Interviewer: One target aspartate, met by three side chains of the starting nanobody, marks this site on a CHRD domain-containing protein from Rhodocytophaga.

The target is: MKEKINMITRLSVLVLATLFLNECNKSDDPKPAYPKNVSVAYKVSGTGVSKVTSLSYTNATGGSTSLTDTTIPFSVSFNGTVNVGDDLGLSVLHNNSATGNPFNIKLEIYVDNKLVKTETYEGTSSVIGAIVHFF

The starting binder is: DVQLQASGGGSVQAGGSLRLSCVASQNFSIFLIMGWYRQVPGSQRERVALIAADLTHYAGSVEGRFTISRDNAKNSIYLQMNNLKPEDSAVYYCRAKAGGQYWGQGTQVTVSS

Predicted structure:
């Protein structure tokens, strides 16, 4: 797995390149071929912010659910079937221009109760953040 | 309800470049996940590149050679493919996530040695 860091995701994971974290992540157990059933959970939390302007996540159909003016902490979970090449995305927009108050927002994706992707966004300006997990 | 139109495929010699385009029928927010996939006959469709907000991701086999970009004003994504190799030959599909998951028609890329 390869991670890309763009200018608004705030790369806290500079060292994660050596963390091929799926790399020290080895399993001797055979994994079933696709398609496979998984449980998925998304979490969005933070400080200095009680609502995000919008929030989107990949739903059980493989499309996106988009919410506006959403209170955090936010959590949603579902069971679904995934195939090779599927992905799970979680994204947030926080418009902080009216107040400029310091904040952080943490995005998390869980698969089968394991944290598979996370990122934290901080600052005083508006932010757009997104994380994606690949199968 | 979302229609995707892909173009820009063709034939090129190894080392050459092509640029694929995919235009969506309606305005996409920057949260919409879009990407490029490719498939050779007899194989599963594989992810090549993905863009979500400012996040980009590439298959290891194309990283450093391919660049995905988005122009929200034109409801379009692009795939700039440089230093093409014969193993890049495939039908390329664009995909968008909006309400549901939508696929464009394929555009053939053929790279000769």
């Amino acid at each position: 797995m390869k991670e890309k860091i763009n200018m608004i995701t705030r790369l806290s994971v500079l060292v994660l390149a050596t963390l091929f974290l799926n790399e020290c992540n080895k399993s001797d157990d055979p994994k079933p071929a696709y398609p496979k059933n998984v449980s998925v959970a998304y979490k969005v939390s933070g400080t200095g912010v009680s609502k995000v302007t919008s929030l989107s996540y990949t739903n059980a159909t493989g499309g996106s659910t988009s919410l506006t003016d959403t209170t955090i902490p936010f959590s949603v979970s579902f069971n679904g079937t995934v195939n090779v090449g599927d992905d799970l995305g979680l994204s947030v927009l926080h418009n902080n221009s009216a107040t400029g108050n310091p904040f952080n927002i943490k995005l998390e994706i869980y698969v089968d109760n394991k944290l598979v992707k996370t990122e934290t966004y901080e600052g005083t300006s508006s932010v757009i953040g997104a994380i994606v997990h690949f199968f | 309800d979302v229609q995707l139109q892909a173009s820009g495929g063709g034939s090129v010699q190894a080392g050459g470049s092509l640029r694929l385009s995919c235009v969506a029928s309606q305005n996409f927010s920057i949260f919409l996940i879009m990407g490029w996939y490719r498939q050779v006959p007899g194989s599963q469709r594989e992810r090549v590149a993905l863009i979500a907000a400012d996040l980009t991701h590439y298959a290891g086999s194309v990283e450093g050679r391919f660049t995905i970009s988005r122009d929200n004003a034109k409801n379009s994504i692009y795939l700039q493919m440089n230093n093409l190799k014969p193993e890049d030959s495939a039908v390329y599909y664009c995909r968008a996530k909006a309400g549901g998951q939508y696929w464009g028609q394929g555009t053939q890329v053929t790279v000769s040695s």

How do they meet?

Designer: Structures and outcomes here are computed, not measured, with each effect drawn from comparing predicted interfaces. Numbering runs sequentially along each chain, following no antibody scheme. The aspartate, Asp87, meets binder Tyr37, Arg95 and Lys97. Nearby target strands offer hydrophobic Leu93, Val132 and Phe134.

Interviewer: What comes of giving the binder serine in place of Asp54 and phenylalanine in place of Tyr58?

Designer: Both lie in CDR2, where Asp54 has no steady contact and Tyr58 grazes target Lys4. Predicted binding is about the same, so the start remains the reference, the design we build on. Ser54 brushes target Ile128 and Phe58 has no partner, suggesting peripheral positions.

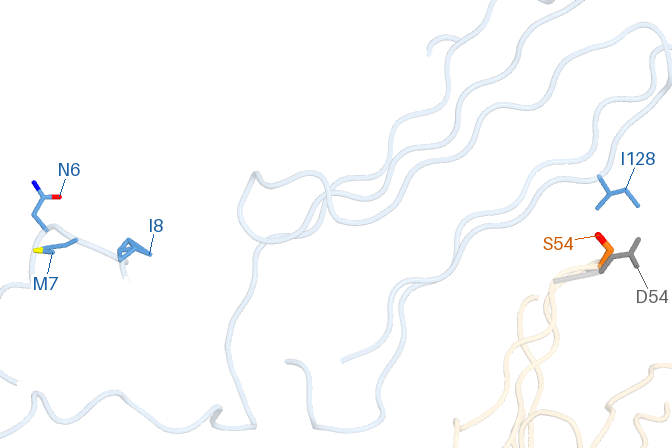
Serine in place of Asp54 near target Asn6, Met7, Ile8 and Ile128, with the old side chain gray, the new orange and the target blue. Dashes in these pictures mark polar contacts in a single prediction; some don't hold up in repeat predictions, and the text doesn't count them.

Interviewer: And glycine in place of Leu50, with glutamate in place of Gly99?

Designer: Leu50 in CDR2 rests on target Phe134, while Gly99 in CDR3 skims the target's turn around Thr61. The modelled interface deteriorates sharply. The pose shifts and Gly50 hardly reaches Phe134, so lost hydrophobic cover is a plausible cause.

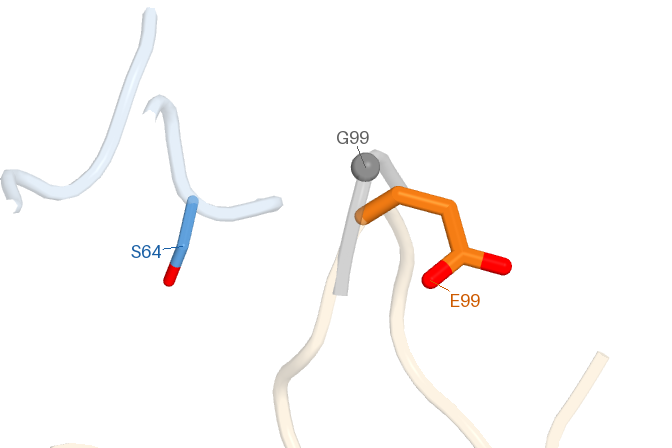
Glutamate in place of Gly99, beside target Ser64.

Interviewer: What about arginine in place of Leu55 and asparagine in place of Tyr58?

Designer: Binder Leu55 lies against target Val132, and Tyr58 grazes target Lys4. This variant is predicted to bind worse. In a shifted pose, Arg55 forms a salt bridge with target Glu119, which apparently cannot repay the lost nonpolar packing.

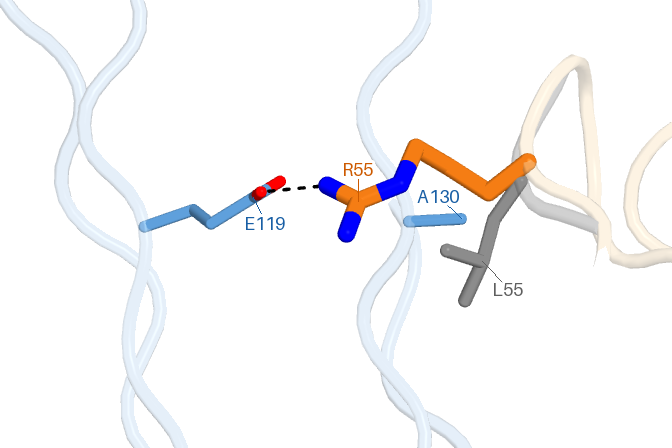
Arginine in place of Leu55 near target Glu119 and Ala130, with the old binder laid onto the new pose.

Interviewer: Glycine in place of Thr56 and histidine in place of Gly100?

Designer: Thr56 in CDR2 has no steady partner, and Gly100 in CDR3 brushes target Gly63. The modelled interface deteriorates. His100 adds no contact, while binder Arg47 and Leu55 lose their respective holds on target Gly85 and Val132, suggesting an indirect effect.

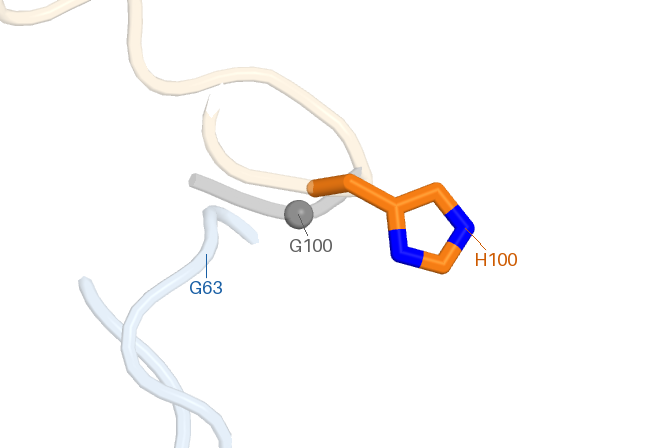
Histidine in place of Gly100, beside target Gly63.

Interviewer: How about glycine in place of Ala53 and isoleucine in place of Ala59?

Designer: Of these CDR2 residues, only Ala53 reaches the target, lightly, at Ile128 and Ala130. The pair is predicted to bind far worse. Neither new residue makes steady contact. So small a loss hardly explains the drop, though glycine may loosen the loop.

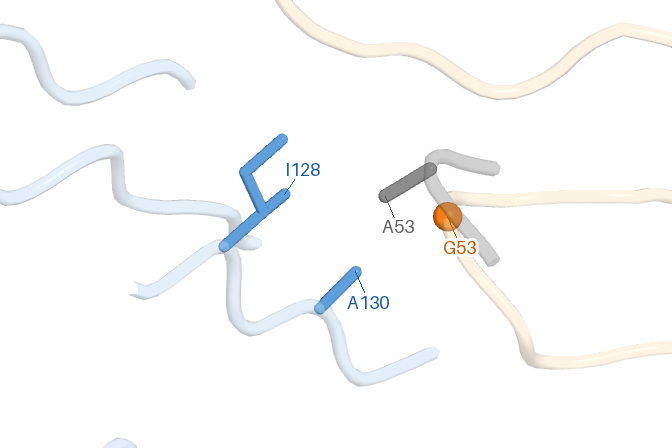
Glycine in place of Ala53, near target Ile128 and Ala130.

Interviewer: Phenylalanine in place of Leu32 and tyrosine in place of Gly100?

Designer: Leu32 in CDR1 has no steady contact, and Gly100 brushes target Gly63. The modelled interface improves, making this the reference. Phe32 has no partner either, and Tyr100 only grazes target Thr61 and Gly63, so the contacts leave the gain unexplained.

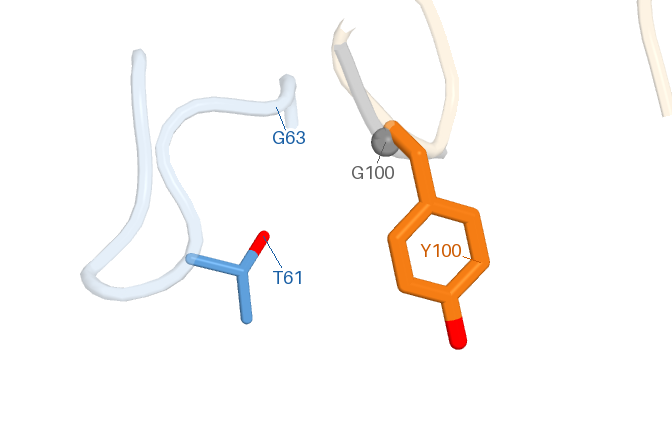
Tyrosine in place of Gly100, near target Thr61 and Gly63.

Interviewer: What follows from arginine in place of Leu50 and threonine in place of Leu55?

Designer: Together these leucines cover target Ile131, Val132 and Phe134. The variant is predicted to bind far worse. It has no reliable placement, but charged or polar side chains probably suit that hydrophobic patch poorly.

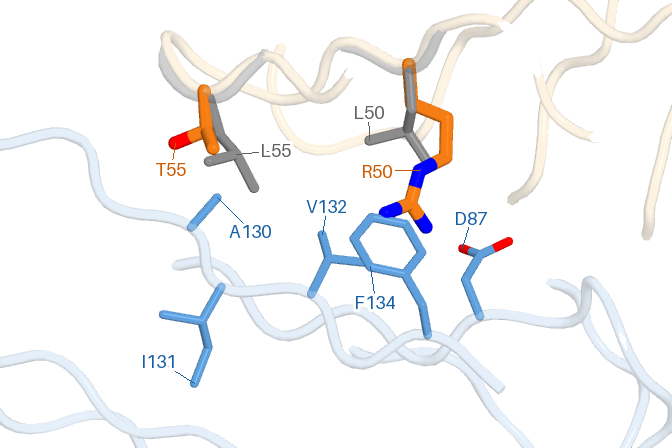
Arginine in place of Leu50 and threonine in place of Leu55, laid onto the earlier pose near target Asp87, Val132 and Phe134.

Interviewer: And threonine in place of Phe31, with lysine in place of Gly99?

Designer: Phe31 in CDR1 spans target Ser54, Ser56 and Ser91 through Leu93, and Gly99 skims the turn. The modelled interface deteriorates greatly. The binder sits differently, with Thr31 against target Gly89 and Lys99 unengaged. Threonine may be too small and polar to replace the ring.

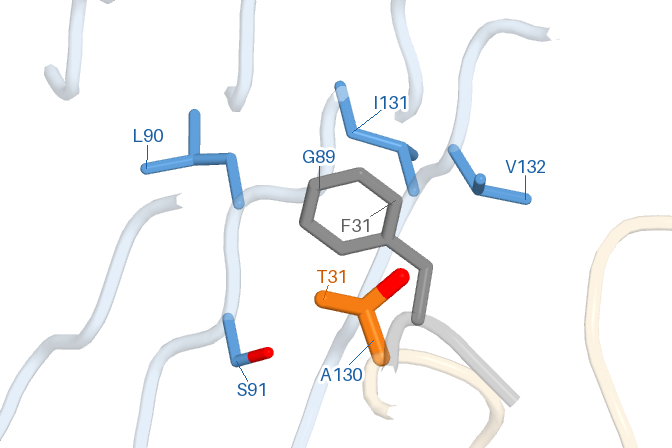
Threonine in place of Phe31 near target Gly89 and Ser91, with the old binder laid onto the new pose.

Interviewer: Methionine in place of Ala52 and isoleucine in place of Thr56?

Designer: In CDR2, Ala52 just reaches target Ala130 and Val132, while Thr56 has no partner. This step is predicted to bind better and becomes the reference. Met52 settles against target Gly89 and Ala130, whose smallness probably leaves room for a long side chain. Ile56 makes no steady contact but could contribute indirectly.

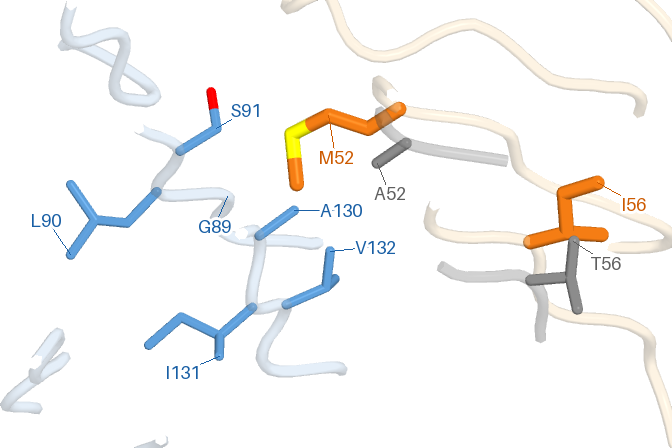
Methionine in place of Ala52 and isoleucine in place of Thr56, with target Gly89, Ser91 and Ala130.

Interviewer: What about valine in place of Phe28 and glutamate in place of Gly99?

Designer: Phe28 in CDR1 is unengaged, and Gly99 skims the turn. The modelled interface holds level, and the reference stays. Val28 is also unengaged and Glu99 only grazes the turn. That tolerance suggests Gly50 caused the earlier loss involving this glutamate.

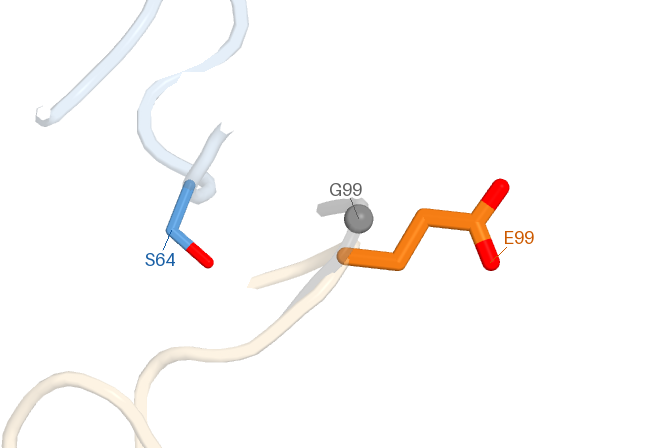
Glutamate in place of Gly99, beside target Ser64.

Interviewer: Suppose glutamate in place of Gly99 comes with arginine in place of Tyr100?

Designer: Gly99 skims the turn, where Tyr100 now leans on target Thr61. Predicted binding hardly changes, so neither edit is kept. Arg100 merely brushes target Gly63, but binder Phe32 gains packing on target Ser56, Tyr57 and Gly89, perhaps compensating.

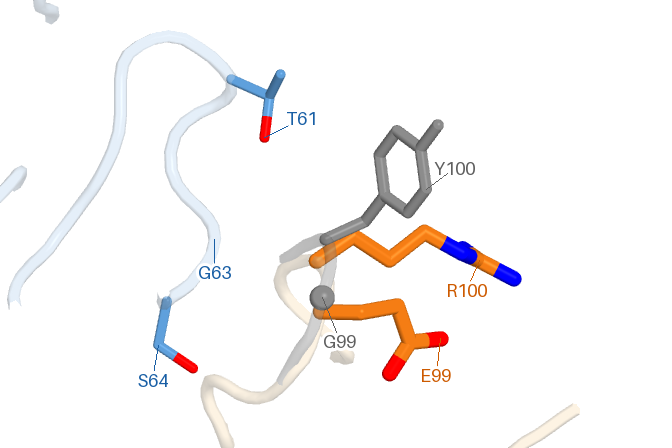
Glutamate in place of Gly99 and arginine in place of Tyr100, near target Thr61, Gly63 and Ser64.

Interviewer: Isoleucine in place of Leu55 and serine in place of Arg95?

Designer: Binder Leu55 covers target Ala130 through Val132, and Arg95 in CDR3 forms a salt bridge with target Asp87. The modelled interface deteriorates severely. In a different pose, Ile55 meets target Ser54 and Leu93, while Ser95 has no partner. Losing the charge pair may unmoor the binder.

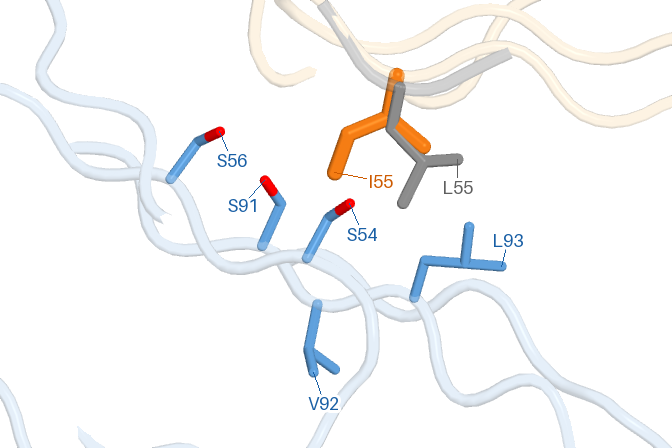
Isoleucine in place of Leu55 near target Ser54 and Leu93, with the old binder laid onto the new pose.

Interviewer: And tyrosine in place of Phe31, again with serine in place of Arg95?

Designer: Phe31 rests on target Leu93, and Arg95 pairs with target Asp87. This is predicted to bind far worse, and no dependable pose emerges. Suspicion falls on the missing arginine, although neither step isolates it.

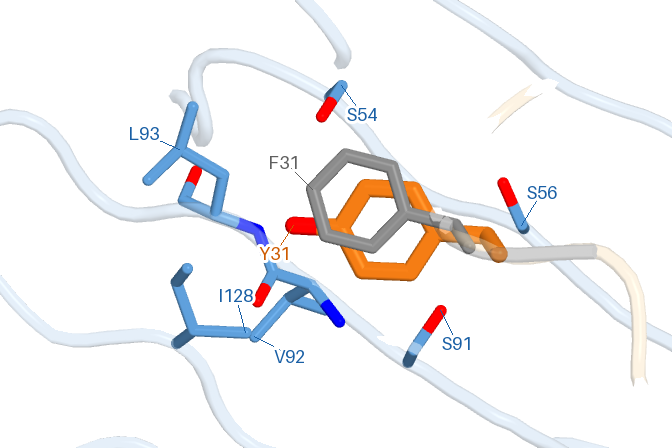
Tyrosine in place of Phe31, laid onto the earlier pose near target Ser91, Val92 and Leu93.

Interviewer: How about leucine in place of Phe31 and phenylalanine in place of Leu50?

Designer: Phe31 rests on target Leu93, and Leu50 on target Asp87, Val132 and Phe134. The modelled interface improves, and both edits enter the reference. Leu31 nestles across target Ser54 through Ser56 and Ser91 through Leu93, with a backbone hydrogen bond to Ser91. Phe50 covers target Val132 and Phe134, and binder Arg47 gains a salt bridge to Asp87. A closer fit at either position could be responsible.

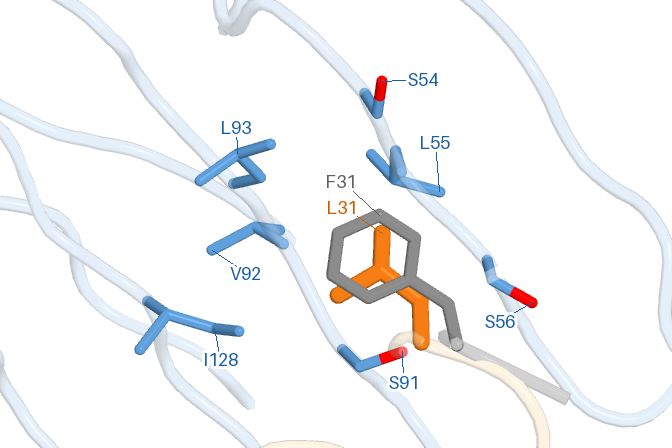
Leucine in place of Phe31, near target Ser54, Ser56, Ser91 and Leu93.

Interviewer: Methionine in place of Phe50 and asparagine in place of Ala98?

Designer: Phe50 covers target Val132 and Phe134, while Ala98 in CDR3 bonds backbone to backbone with target Ser64. Predicted binding is much the same, leaving the reference unchanged. Met50 retains Phe134 and Asn98 grazes Ser64. Binder position 50 seems to accept several large hydrophobic residues.

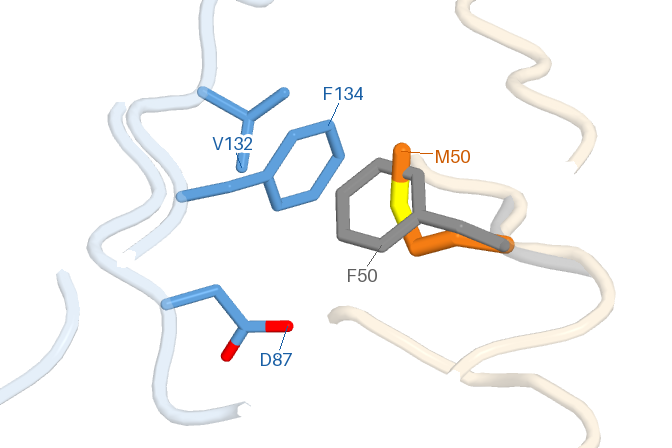
Methionine in place of Phe50, near target Asp87, Val132 and Phe134.

Interviewer: What of isoleucine in place of Leu31 and lysine in place of Arg95?

Designer: Leu31 spans two target strands, and Arg95 pairs with target Asp87. The variant is predicted to bind worse. Lys95 keeps that bridge, but binder Arg47 loses its own and Ile31 has no steady contact. Branching next to the backbone may fit poorly there.

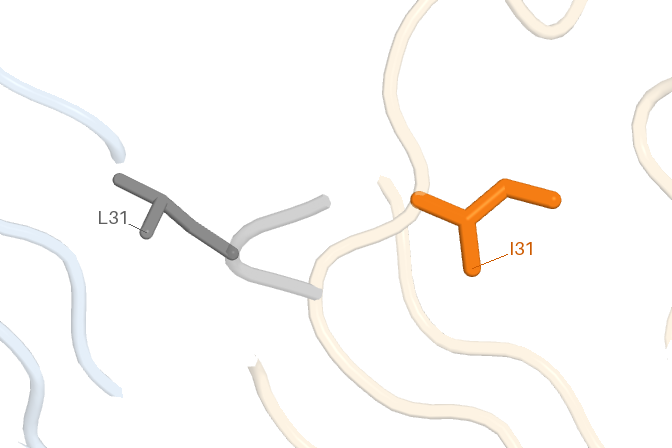
Isoleucine in place of Leu31, with the old binder laid onto the new pose and no target residue close enough to draw.

Interviewer: Glycine in place of Ala53 and tyrosine in place of Gln101?

Designer: Ala53 brushes target Ile128 and Ala130, and Gln101 in CDR3 grazes target Gly62 and Gly63. The modelled interface deteriorates sharply. Tyr101 lies against Gly62, while binder Lys97 and Tyr100 lose packing at the turn. Both steps containing Gly53 fare very poorly, hinting that alanine supports the loop's shape.

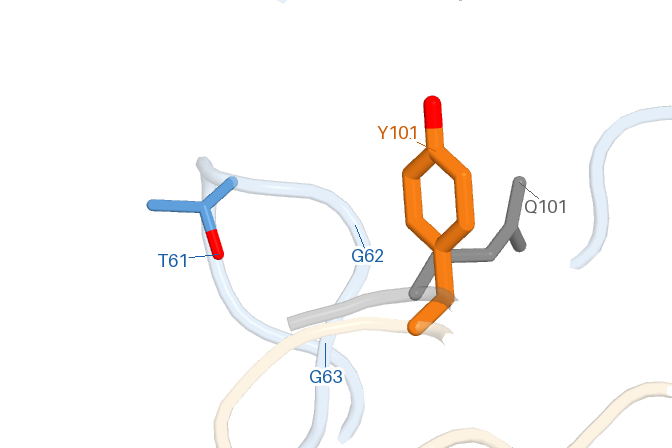
Tyrosine in place of Gln101, near target Thr61, Gly62 and Gly63.

Interviewer: And leucine in place of Met52, with isoleucine in place of Gln101?

Designer: Met52 touches target Gly89, Ser91, Ala130 and Ile131, and Gln101 grazes the turn. This pair is predicted to bind worse. Leu52 keeps only Ser91 and Ala130, perhaps lacking methionine's reach. Ile101 presses on target Gly62 and may share the blame.

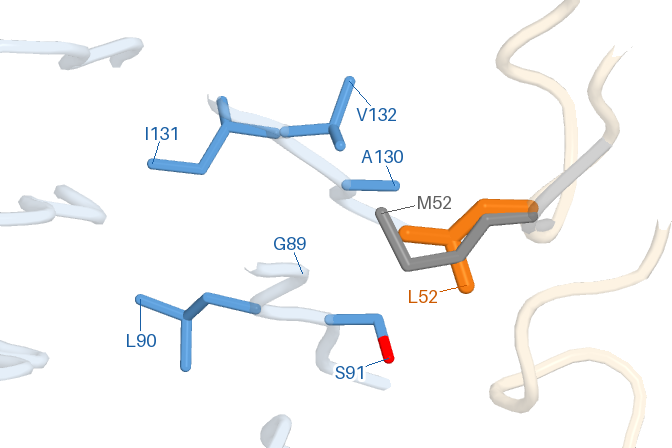
Leucine in place of Met52, near target Gly89, Ser91, Ala130 and Ile131.

Interviewer: Which design comes out best?

Designer: The reference carrying Leu31, Phe32, Phe50, Met52, Ile56 and Tyr100. It is predicted to bind far better than the start, with a confidently modelled interface.

Its sequence is: DVQLQASGGGSVQAGGSLRLSCVASQNFSILFIMGWYRQVPGSQRERVAFIMADLIHYAGSVEGRFTISRDNAKNSIYLQMNNLKPEDSAVYYCRAKAGYQYWGQGTQVTVSS

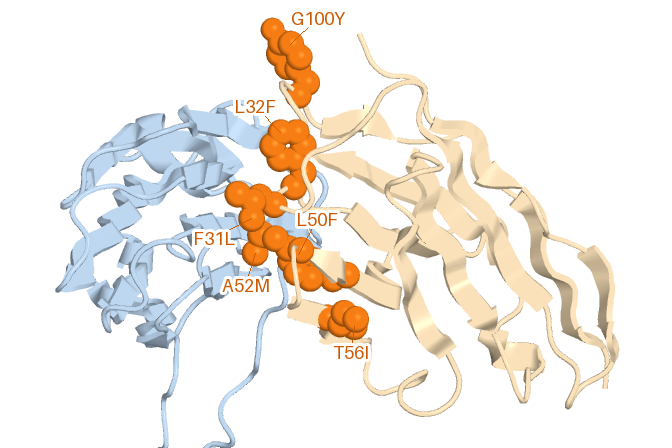
The final complex, with the target pale blue, the binder pale orange and side chains that differ from the start as orange spheres.

Interviewer: What does this target want from a binder?

Designer: The predictions favor positive charge around target Asp87, supplied by binder Arg47, Arg95 and Lys97, beside hydrophobic cover for the strands. On the binder, that means a large nonpolar residue at 50 against target Phe134, methionine at 52 reaching target Gly89, leucine at 55 on target Val132, and leucine at 31 beside target Ser91 and Leu93. The binder's CDR3 adds backbone hydrogen bonds to target Thr61 and Ser64.

They disfavor serine at binder position 95, glycine at 50 or 53, charged or polar residues at 50 or 55, threonine or isoleucine at 31, and bulky hydrophobic residues at 101. Because the edits all come in pairs, each of these preferences remains an inference.